Biochemist: How does an antibody grip a site made largely of loop, where exposed backbone and aromatic rings lie beside charged residues? Our target is a DUF2007 domain-containing protein from Streptomyces.

Its sequence is: MATTHEPQEADPYMATETLRAALGEAGIIFPSLGVDFGSPYLGLVQLGCVRADVAIRLAEHLRRGGPRSGQ

The starting antibody Fv is: VH: QVQLVQSGAEVKKPGASVKVSCKASGYTFTRYAIHWVRQAPGQGLEWMGNINADNGNTNYAEKFKNRVTMTRDTSISTAYMELSRLRSDDTAVYYCARLDYKPTTDYWGQGTLVTVSS VL: DIVMTQSPLSLPVTPGEPASISCRSSQNLVVKDGDRALEWYLQKPGQSPQLLIYKASNRFSGVPDRFSGSGSGTDFTLKISRVEAEDVGVYYCFQWLQTPFTFGQGTKVEIK

Here is the predicted structure of the unmutated complex.
Amino acid sequence: MATTHEPQEADPYMATETLRAALGEAGIIFPSLGVDFGSPYLGLVQLGCVRADVAIRLAEHLRRGGPRSGQ
Amino acid sequence: QVQLVQSGAEVKKPGASVKVSCKASGYTFTRYAIHWVRQAPGQGLEWMGNINADNGNTNYAEKFKNRVTMTRDTSISTAYMELSRLRSDDTAVYYCARLDYKPTTDYWGQGTLVTVSS
Amino acid sequence: DIVMTQSPLSLPVTPGEPASISCRSSQNLVVKDGDRALEWYLQKPGQSPQLLIYKASNRFSGVPDRFSGSGSGTDFTLKISRVEAEDVGVYYCFQWLQTPFTFGQGTKVEIK
């Protein structure tokens, strides 16, 4: 049976593209975002290094766009 | 169909550098890593490193870390491996390969003989 | 580094007879969900390596069913139930649990 709904292992390529798109909507670029090919069976996404001002902008965005109760 | 086509054989002197190319076709180049594996004459296979074709991130075997540079050009779906300060024991066939941890498709280039002799 | 040790290193066989190749890793290759990060490759004379077995026991597409792989976290076996002339070449086990990814020394299978 291949139809479990919780939790499914995310494809690291799809996860990378999903995150890239969300960051782009916030005007944020992680220049080294990508699938990790050093430990292939772990399904990891490398976020890489960003400038400190980028990290602060991300933090601010996450605080404004946090989970929405009753929306 | 997937193909990895490598550049032709090279003859180099000790101390020189060599750059081998690997042109990919038949798949989305940026979705996979390209691995480089070499084989000295009469010897076994030796993994050198890989490159994420999407962002250019690399993993190098420590043995080669100070002498190897792996790059790619996504506009022509081509990966490159450059090995510097060549020695006679770098004489080998150098392979590129697209390997995947969920292998439904596993592809190797034809190999590139690099001969290092004085 | 994870060391991969094959035995034997040379395996002369008579066509039609079985063959068995052993591979031991210096570290456990079990990953999440019980998979094993162990592959078997065949390099026929003059050719690039070709994948035979992935995740220790799964035959790659197009590989004849006379090839089988088995093993646990550090000890792995490739078996050929009836060796054919086209099976000659060098067999490598390969781990890719973590970098640097490593091959065994190779087992040369040849017809005697």

Structural biologist: The structures here are predicted, and every binding outcome is computed from their interfaces rather than measured. H: and L: mark the antibody's heavy and light chains, each numbered sequentially; target residues have no prefix.

Biochemist: The first round makes A to L at position H:33 and L to Q at position L:97. What happens?

Structural biologist: Predicted binding is greatly reduced. H:A33 rests against F37, while L:L97 only grazes G38, S39 and P40. The variant has no reliable placement. Crowding at F37 is plausible, but the two changes cannot be separated.

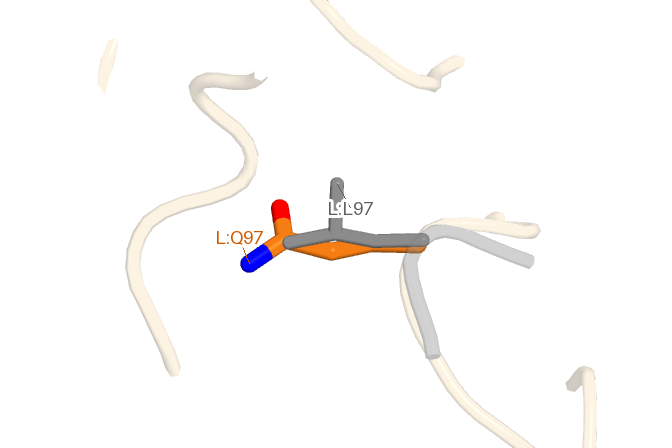
L to Q at position L:97, with no target residue near enough to draw; close-ups show old side chains in gray, new ones in orange and target residues in blue. These views use one predicted model apiece and draw its polar contacts as dashes; some don't hold up in repeat predictions, and the text doesn't count them.

Biochemist: What about T to Y at position L:99?

Structural biologist: It is a poorer predicted binder. Threonine sits against G38, and with tyrosine the docking becomes uncertain, perhaps because the ring lacks room.

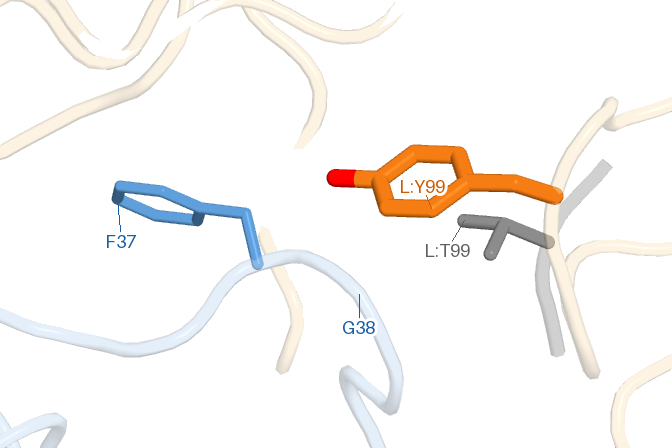
T to Y at position L:99, near F37 and G38.

Biochemist: And N to L at position H:52 with N to F at position H:59?

Structural biologist: The modelled interface deteriorates sharply. H:N52 hydrogen-bonds to the V35 backbone and touches F37, whereas H:N59 is peripheral. No dependable pose emerges. Leucine's side chain cannot supply that bond, though phenylalanine may also contribute.

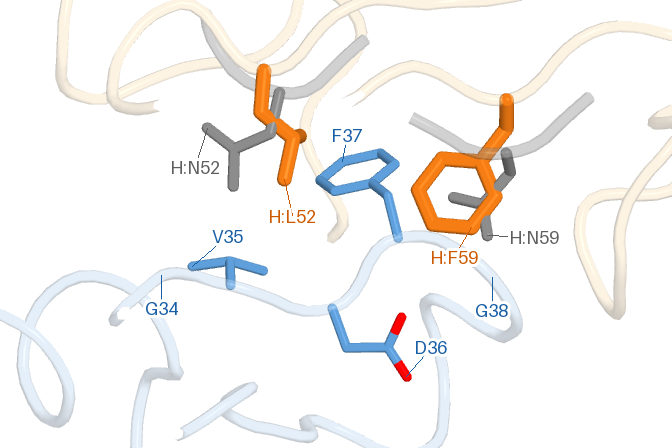
N to L at position H:52 and N to F at position H:59, along G34 to G38.

Biochemist: How does N to D at position H:55 fare?

Structural biologist: Predicted affinity falls steeply. Asparagine bonds to the backbone of S32 and L33; the aspartate variant cannot be placed with confidence. Aspartate is similar in shape but charged and lacks the amide donor, suggesting that hydrogen-bond donation matters here.

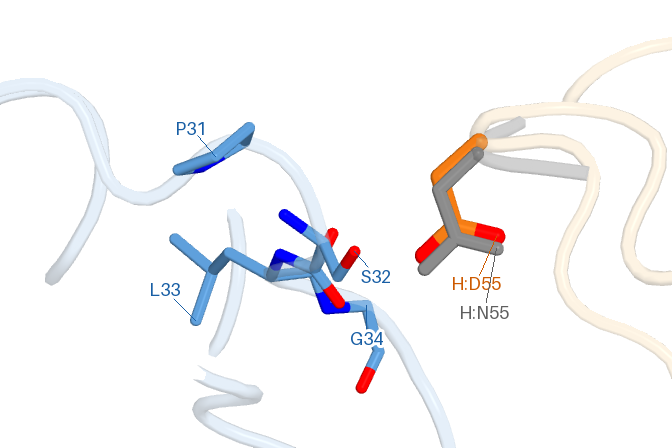
N to D at position H:55, overlaid on the earlier pose beside S32 and L33.

Biochemist: Next comes N to W at position H:55 with L to A at position L:97.

Structural biologist: That is predicted to be strongly deleterious. The binding geometry is unresolved. Since L:L97 hardly meets the target, replacing the backbone-binding amide with a bulky indole is the likelier cause.

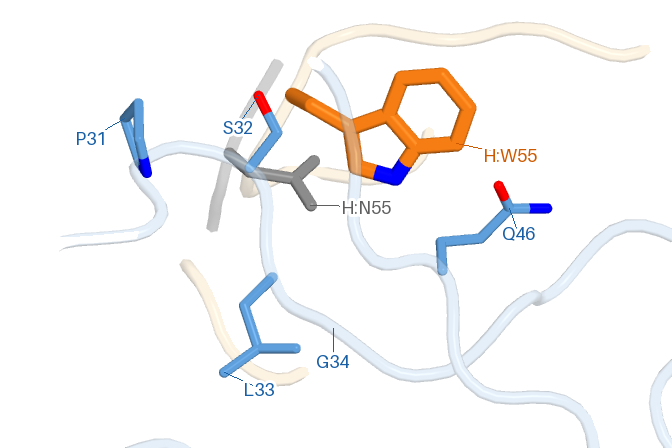
N to W at position H:55, near S32, L33 and Q46.

Biochemist: What does F to Y at position L:101 do?

Structural biologist: Predicted binding is reduced. Phenylalanine lies against G38 and P40, where an added hydroxyl may fit poorly, but there is no trustworthy pose to check.

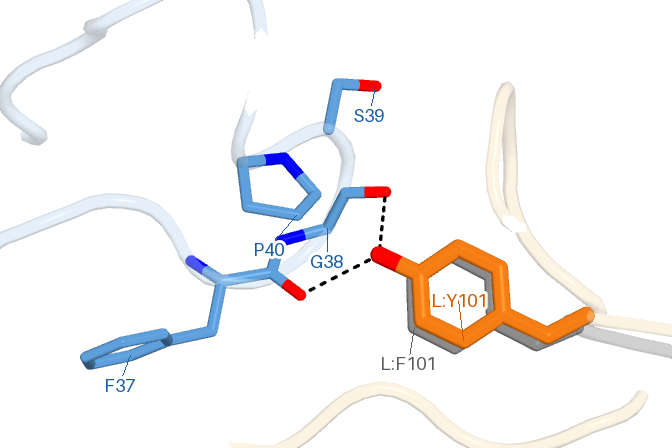
F to Y at position L:101, beside F37 to P40.

Biochemist: And T to V at position L:99?

Structural biologist: Predicted binding is essentially unchanged. Valine, about threonine's size, keeps the G38 packing, and a hydrogen bond appears between their backbones without evident benefit. The starting design remains the current lead.

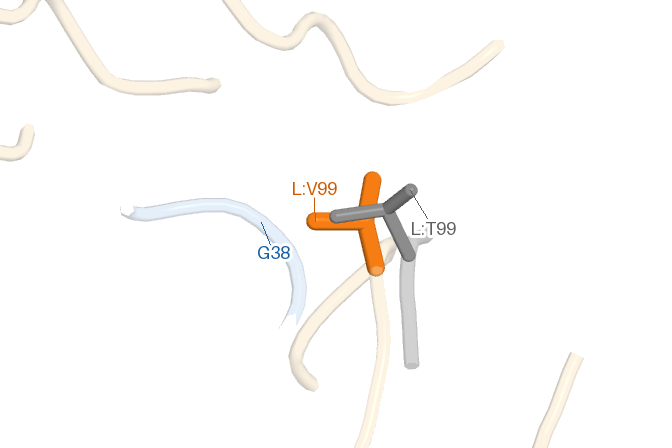
T to V at position L:99, beside G38.

Biochemist: What of Y to H at position H:101 with K to R at position H:102?

Structural biologist: The modelled interface improves, making this the current lead. Histidine retains tyrosine's packing against P40 and Y41 and adds a bond to the P40 backbone. Lysine has no persistent partner, whereas arginine forms a salt bridge with E9. Its broad guanidinium group suits a carboxylate, though either change could supply the gain.

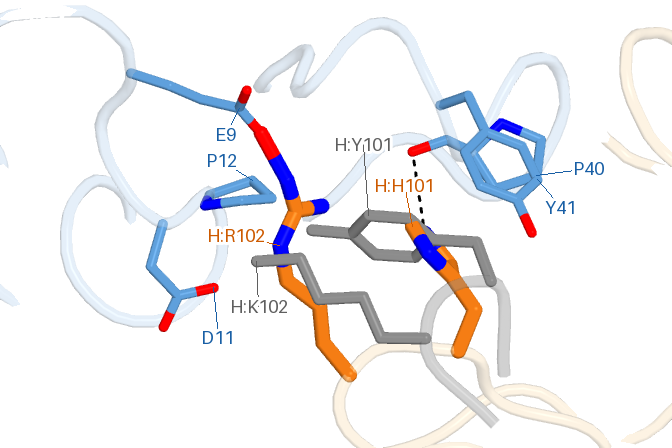
Y to H at position H:101 and K to R at position H:102, with E9, P40 and Y41.

Biochemist: Then W to A at position L:96 with L to S at position L:97?

Structural biologist: Predicted affinity rises, and both changes carry forward. Tryptophan covers P40 and Y41; alanine retains only Y41, and serine stays peripheral. Elsewhere, H:R102 gains a bond to the Y41 backbone and contact with G43, and H:R31 regains its starting salt bridge with D11. H:N55 loses its S32 packing and H:H101 its P40 bond. Less bulk may let the loops settle differently.

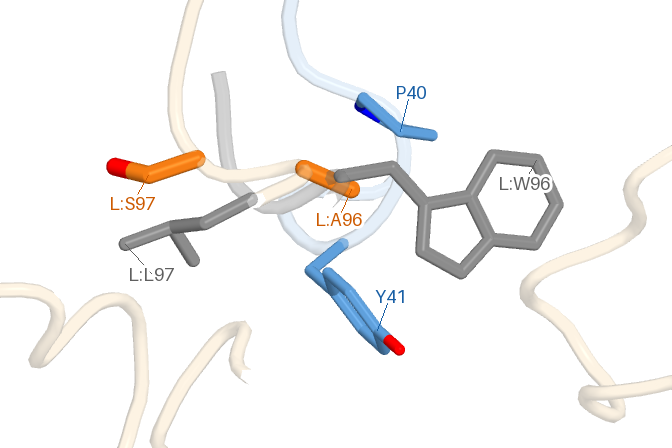
W to A at position L:96 and L to S at position L:97, near P40 and Y41.

Biochemist: How about T to A at position L:99?

Structural biologist: This is a better predicted binder and becomes the current lead. Alanine keeps the G38 packing and gains a backbone-to-backbone bond with it, while L:A96 slips from Y41. Valine makes that bond too, so small size may be the advantage, although the surrounding loop now differs.

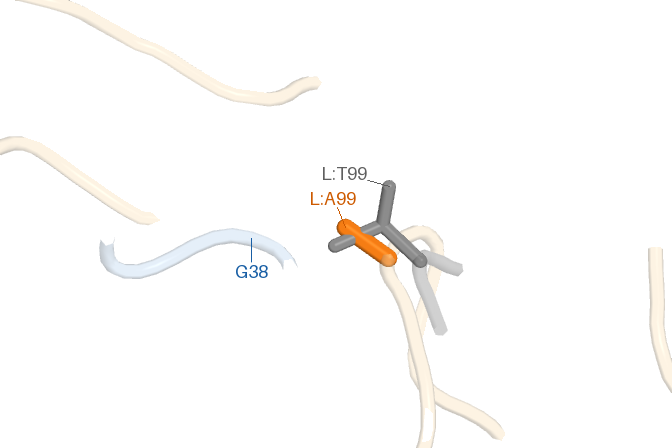
T to A at position L:99, beside G38.

Biochemist: And N to G at position H:59 with A to N at position L:96?

Structural biologist: Predicted affinity falls. Neither position makes much contact before or after, so the effect looks indirect. Hydrogen bonds disappear between H:N50 and F37, and from both H:R102 and L:E39 to Y41. A restored bond from H:H101 to P40 and new L:D35 packing against Y41 apparently cannot compensate.

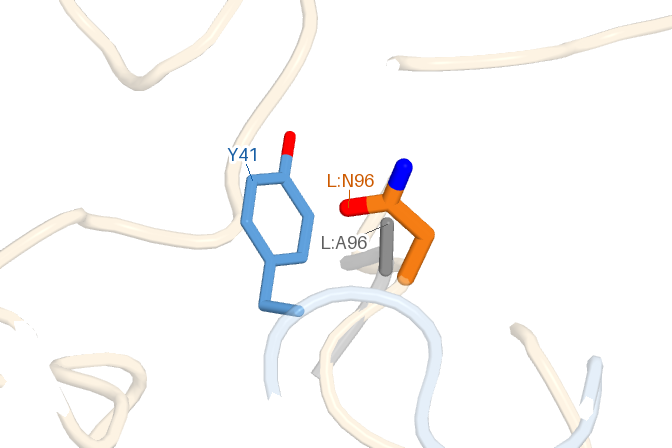
A to N at position L:96, near Y41.

Biochemist: What follows from D to V at position L:33 with F to I at position L:101?

Structural biologist: A much poorer predicted binder, with no credible pose. Removing the negative charge near E9 should ease repulsion, so I suspect the loss of the ring against G38 and P40.

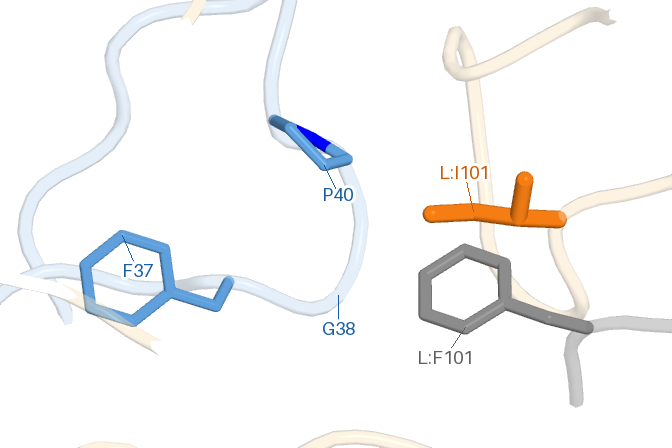
F to I at position L:101, with F37, G38 and P40.

Biochemist: Consider N to T at position H:52 with N to W at position H:55.

Structural biologist: Predicted binding is severely reduced. Both amides that bond to the backbone at S32, L33 and V35 are gone, and the complex is poorly defined. Threonine may be too short and tryptophan too bulky.

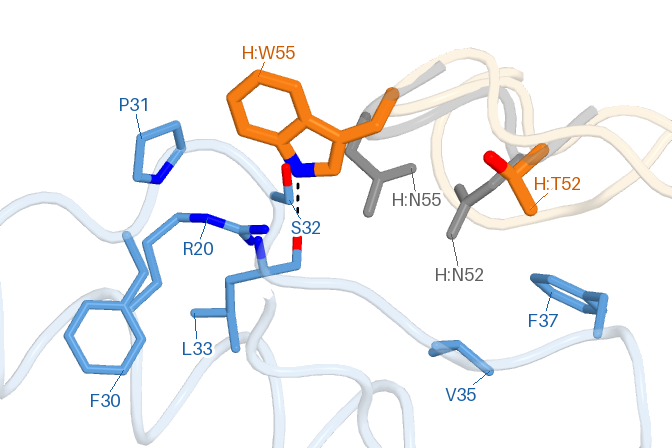
N to T at position H:52 and N to W at position H:55, near S32, L33 and V35.

Biochemist: And D to E at position H:54 with F to S at position L:101?

Structural biologist: The modelled interface deteriorates badly. Glutamate keeps the R20 salt bridge without aspartate's close approach to E17, which looks harmless. Serine gives up the G38 and P40 packing, again implicating the missing ring.

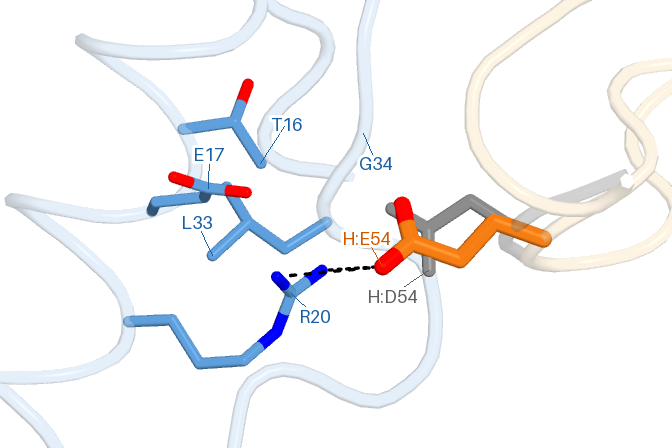
D to E at position H:54, with E17 and R20.

Biochemist: What about N to Q at position H:55 with R to I at position H:102?

Structural biologist: Predicted affinity falls a long way. The longer glutamine still touches S32 but bonds only to L33. Isoleucine touches E9 without a salt bridge and loses arginine's P12 and Y41 contacts. Among other shifts, H:N57 loses its Q46 bond. Both changes probably cost polar contacts that packing cannot replace.

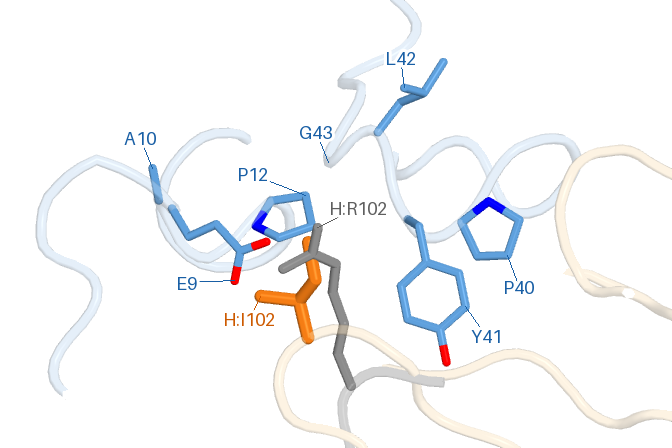
R to I at position H:102, near E9, P12 and Y41.

Biochemist: How does F to Y at position L:101 behave in the current lead?

Structural biologist: It is again predicted to be deleterious. Tyrosine keeps P40 and bonds to the F37 backbone, but the G38 packing and the bond from L:E39 to Y41 vanish. The new bond seems a poor trade.

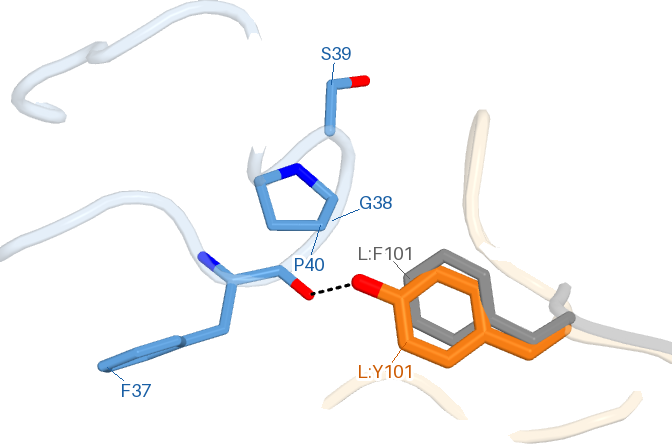
F to Y at position L:101, with F37, G38 and P40.

Biochemist: And E to G at position L:39?

Structural biologist: Predicted binding is drastically reduced. Glutamate hydrogen-bonds to Y41, and without it the placement becomes unreliable. Glycine removes that acceptor and may also loosen the antibody's local structure.

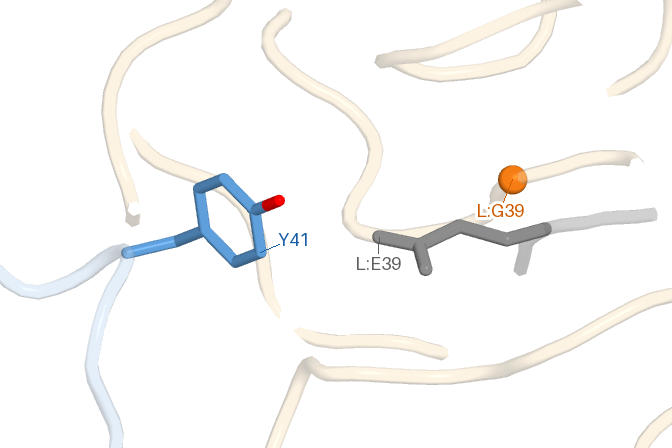
E to G at position L:39, near Y41.

Biochemist: What does A to F at position H:33 do?

Structural biologist: It is predicted to be highly deleterious. Alanine fits against F37, while phenylalanine yields no convincing pose. Together with the earlier leucine variant, this suggests there is little spare room.

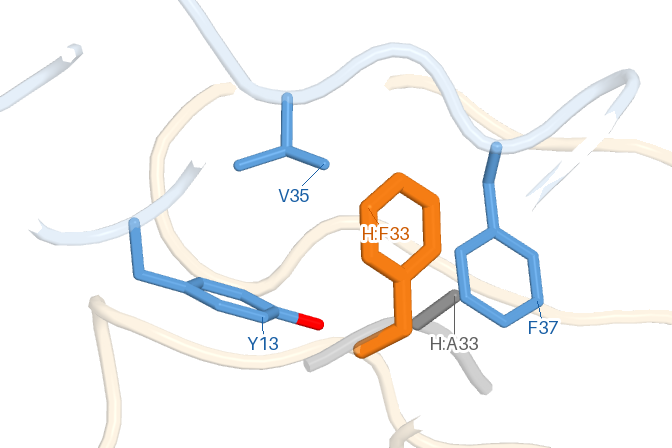
A to F at position H:33, with Y13, V35 and F37.

Biochemist: Which design comes out best overall?

Structural biologist: The one carrying H:H101, H:R102, L:A96, L:S97 and L:A99. It is a far better predicted binder than the start, with a confidently modelled interface.

Its sequence is: VH: QVQLVQSGAEVKKPGASVKVSCKASGYTFTRYAIHWVRQAPGQGLEWMGNINADNGNTNYAEKFKNRVTMTRDTSISTAYMELSRLRSDDTAVYYCARLDHRPTTDYWGQGTLVTVSS VL: DIVMTQSPLSLPVTPGEPASISCRSSQNLVVKDGDRALEWYLQKPGQSPQLLIYKASNRFSGVPDRFSGSGSGTDFTLKISRVEAEDVGVYYCFQASQAPFTFGQGTKVEIK

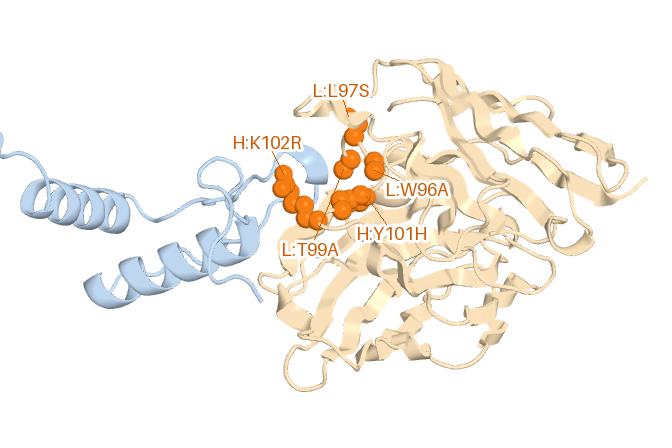
The final complex, with the target pale blue, the binder pale orange and side chains that differ from the start as orange spheres.

Biochemist: So what does this target want from a binder?

Structural biologist: The predictions favor keeping asparagines at H:50, H:52 and H:55 to bond with the backbone between S32 and F37. They favor small residues at H:33 against F37 and L:99 against G38, phenylalanine at L:101 over G38 and P40, and glutamate at L:39 for Y41. Histidine at H:101 with arginine at H:102, reaching P40, Y41 and E9, is favored as a pair, as are small residues at L:96 and L:97. H:R31 and H:D54 supply opposite charges to D11 and R20.

They disfavor bulk at H:33 or L:99, replacing the backbone-binding asparagines even with close relatives, removing the L:39 side chain, and removing or hydroxylating the L:101 ring.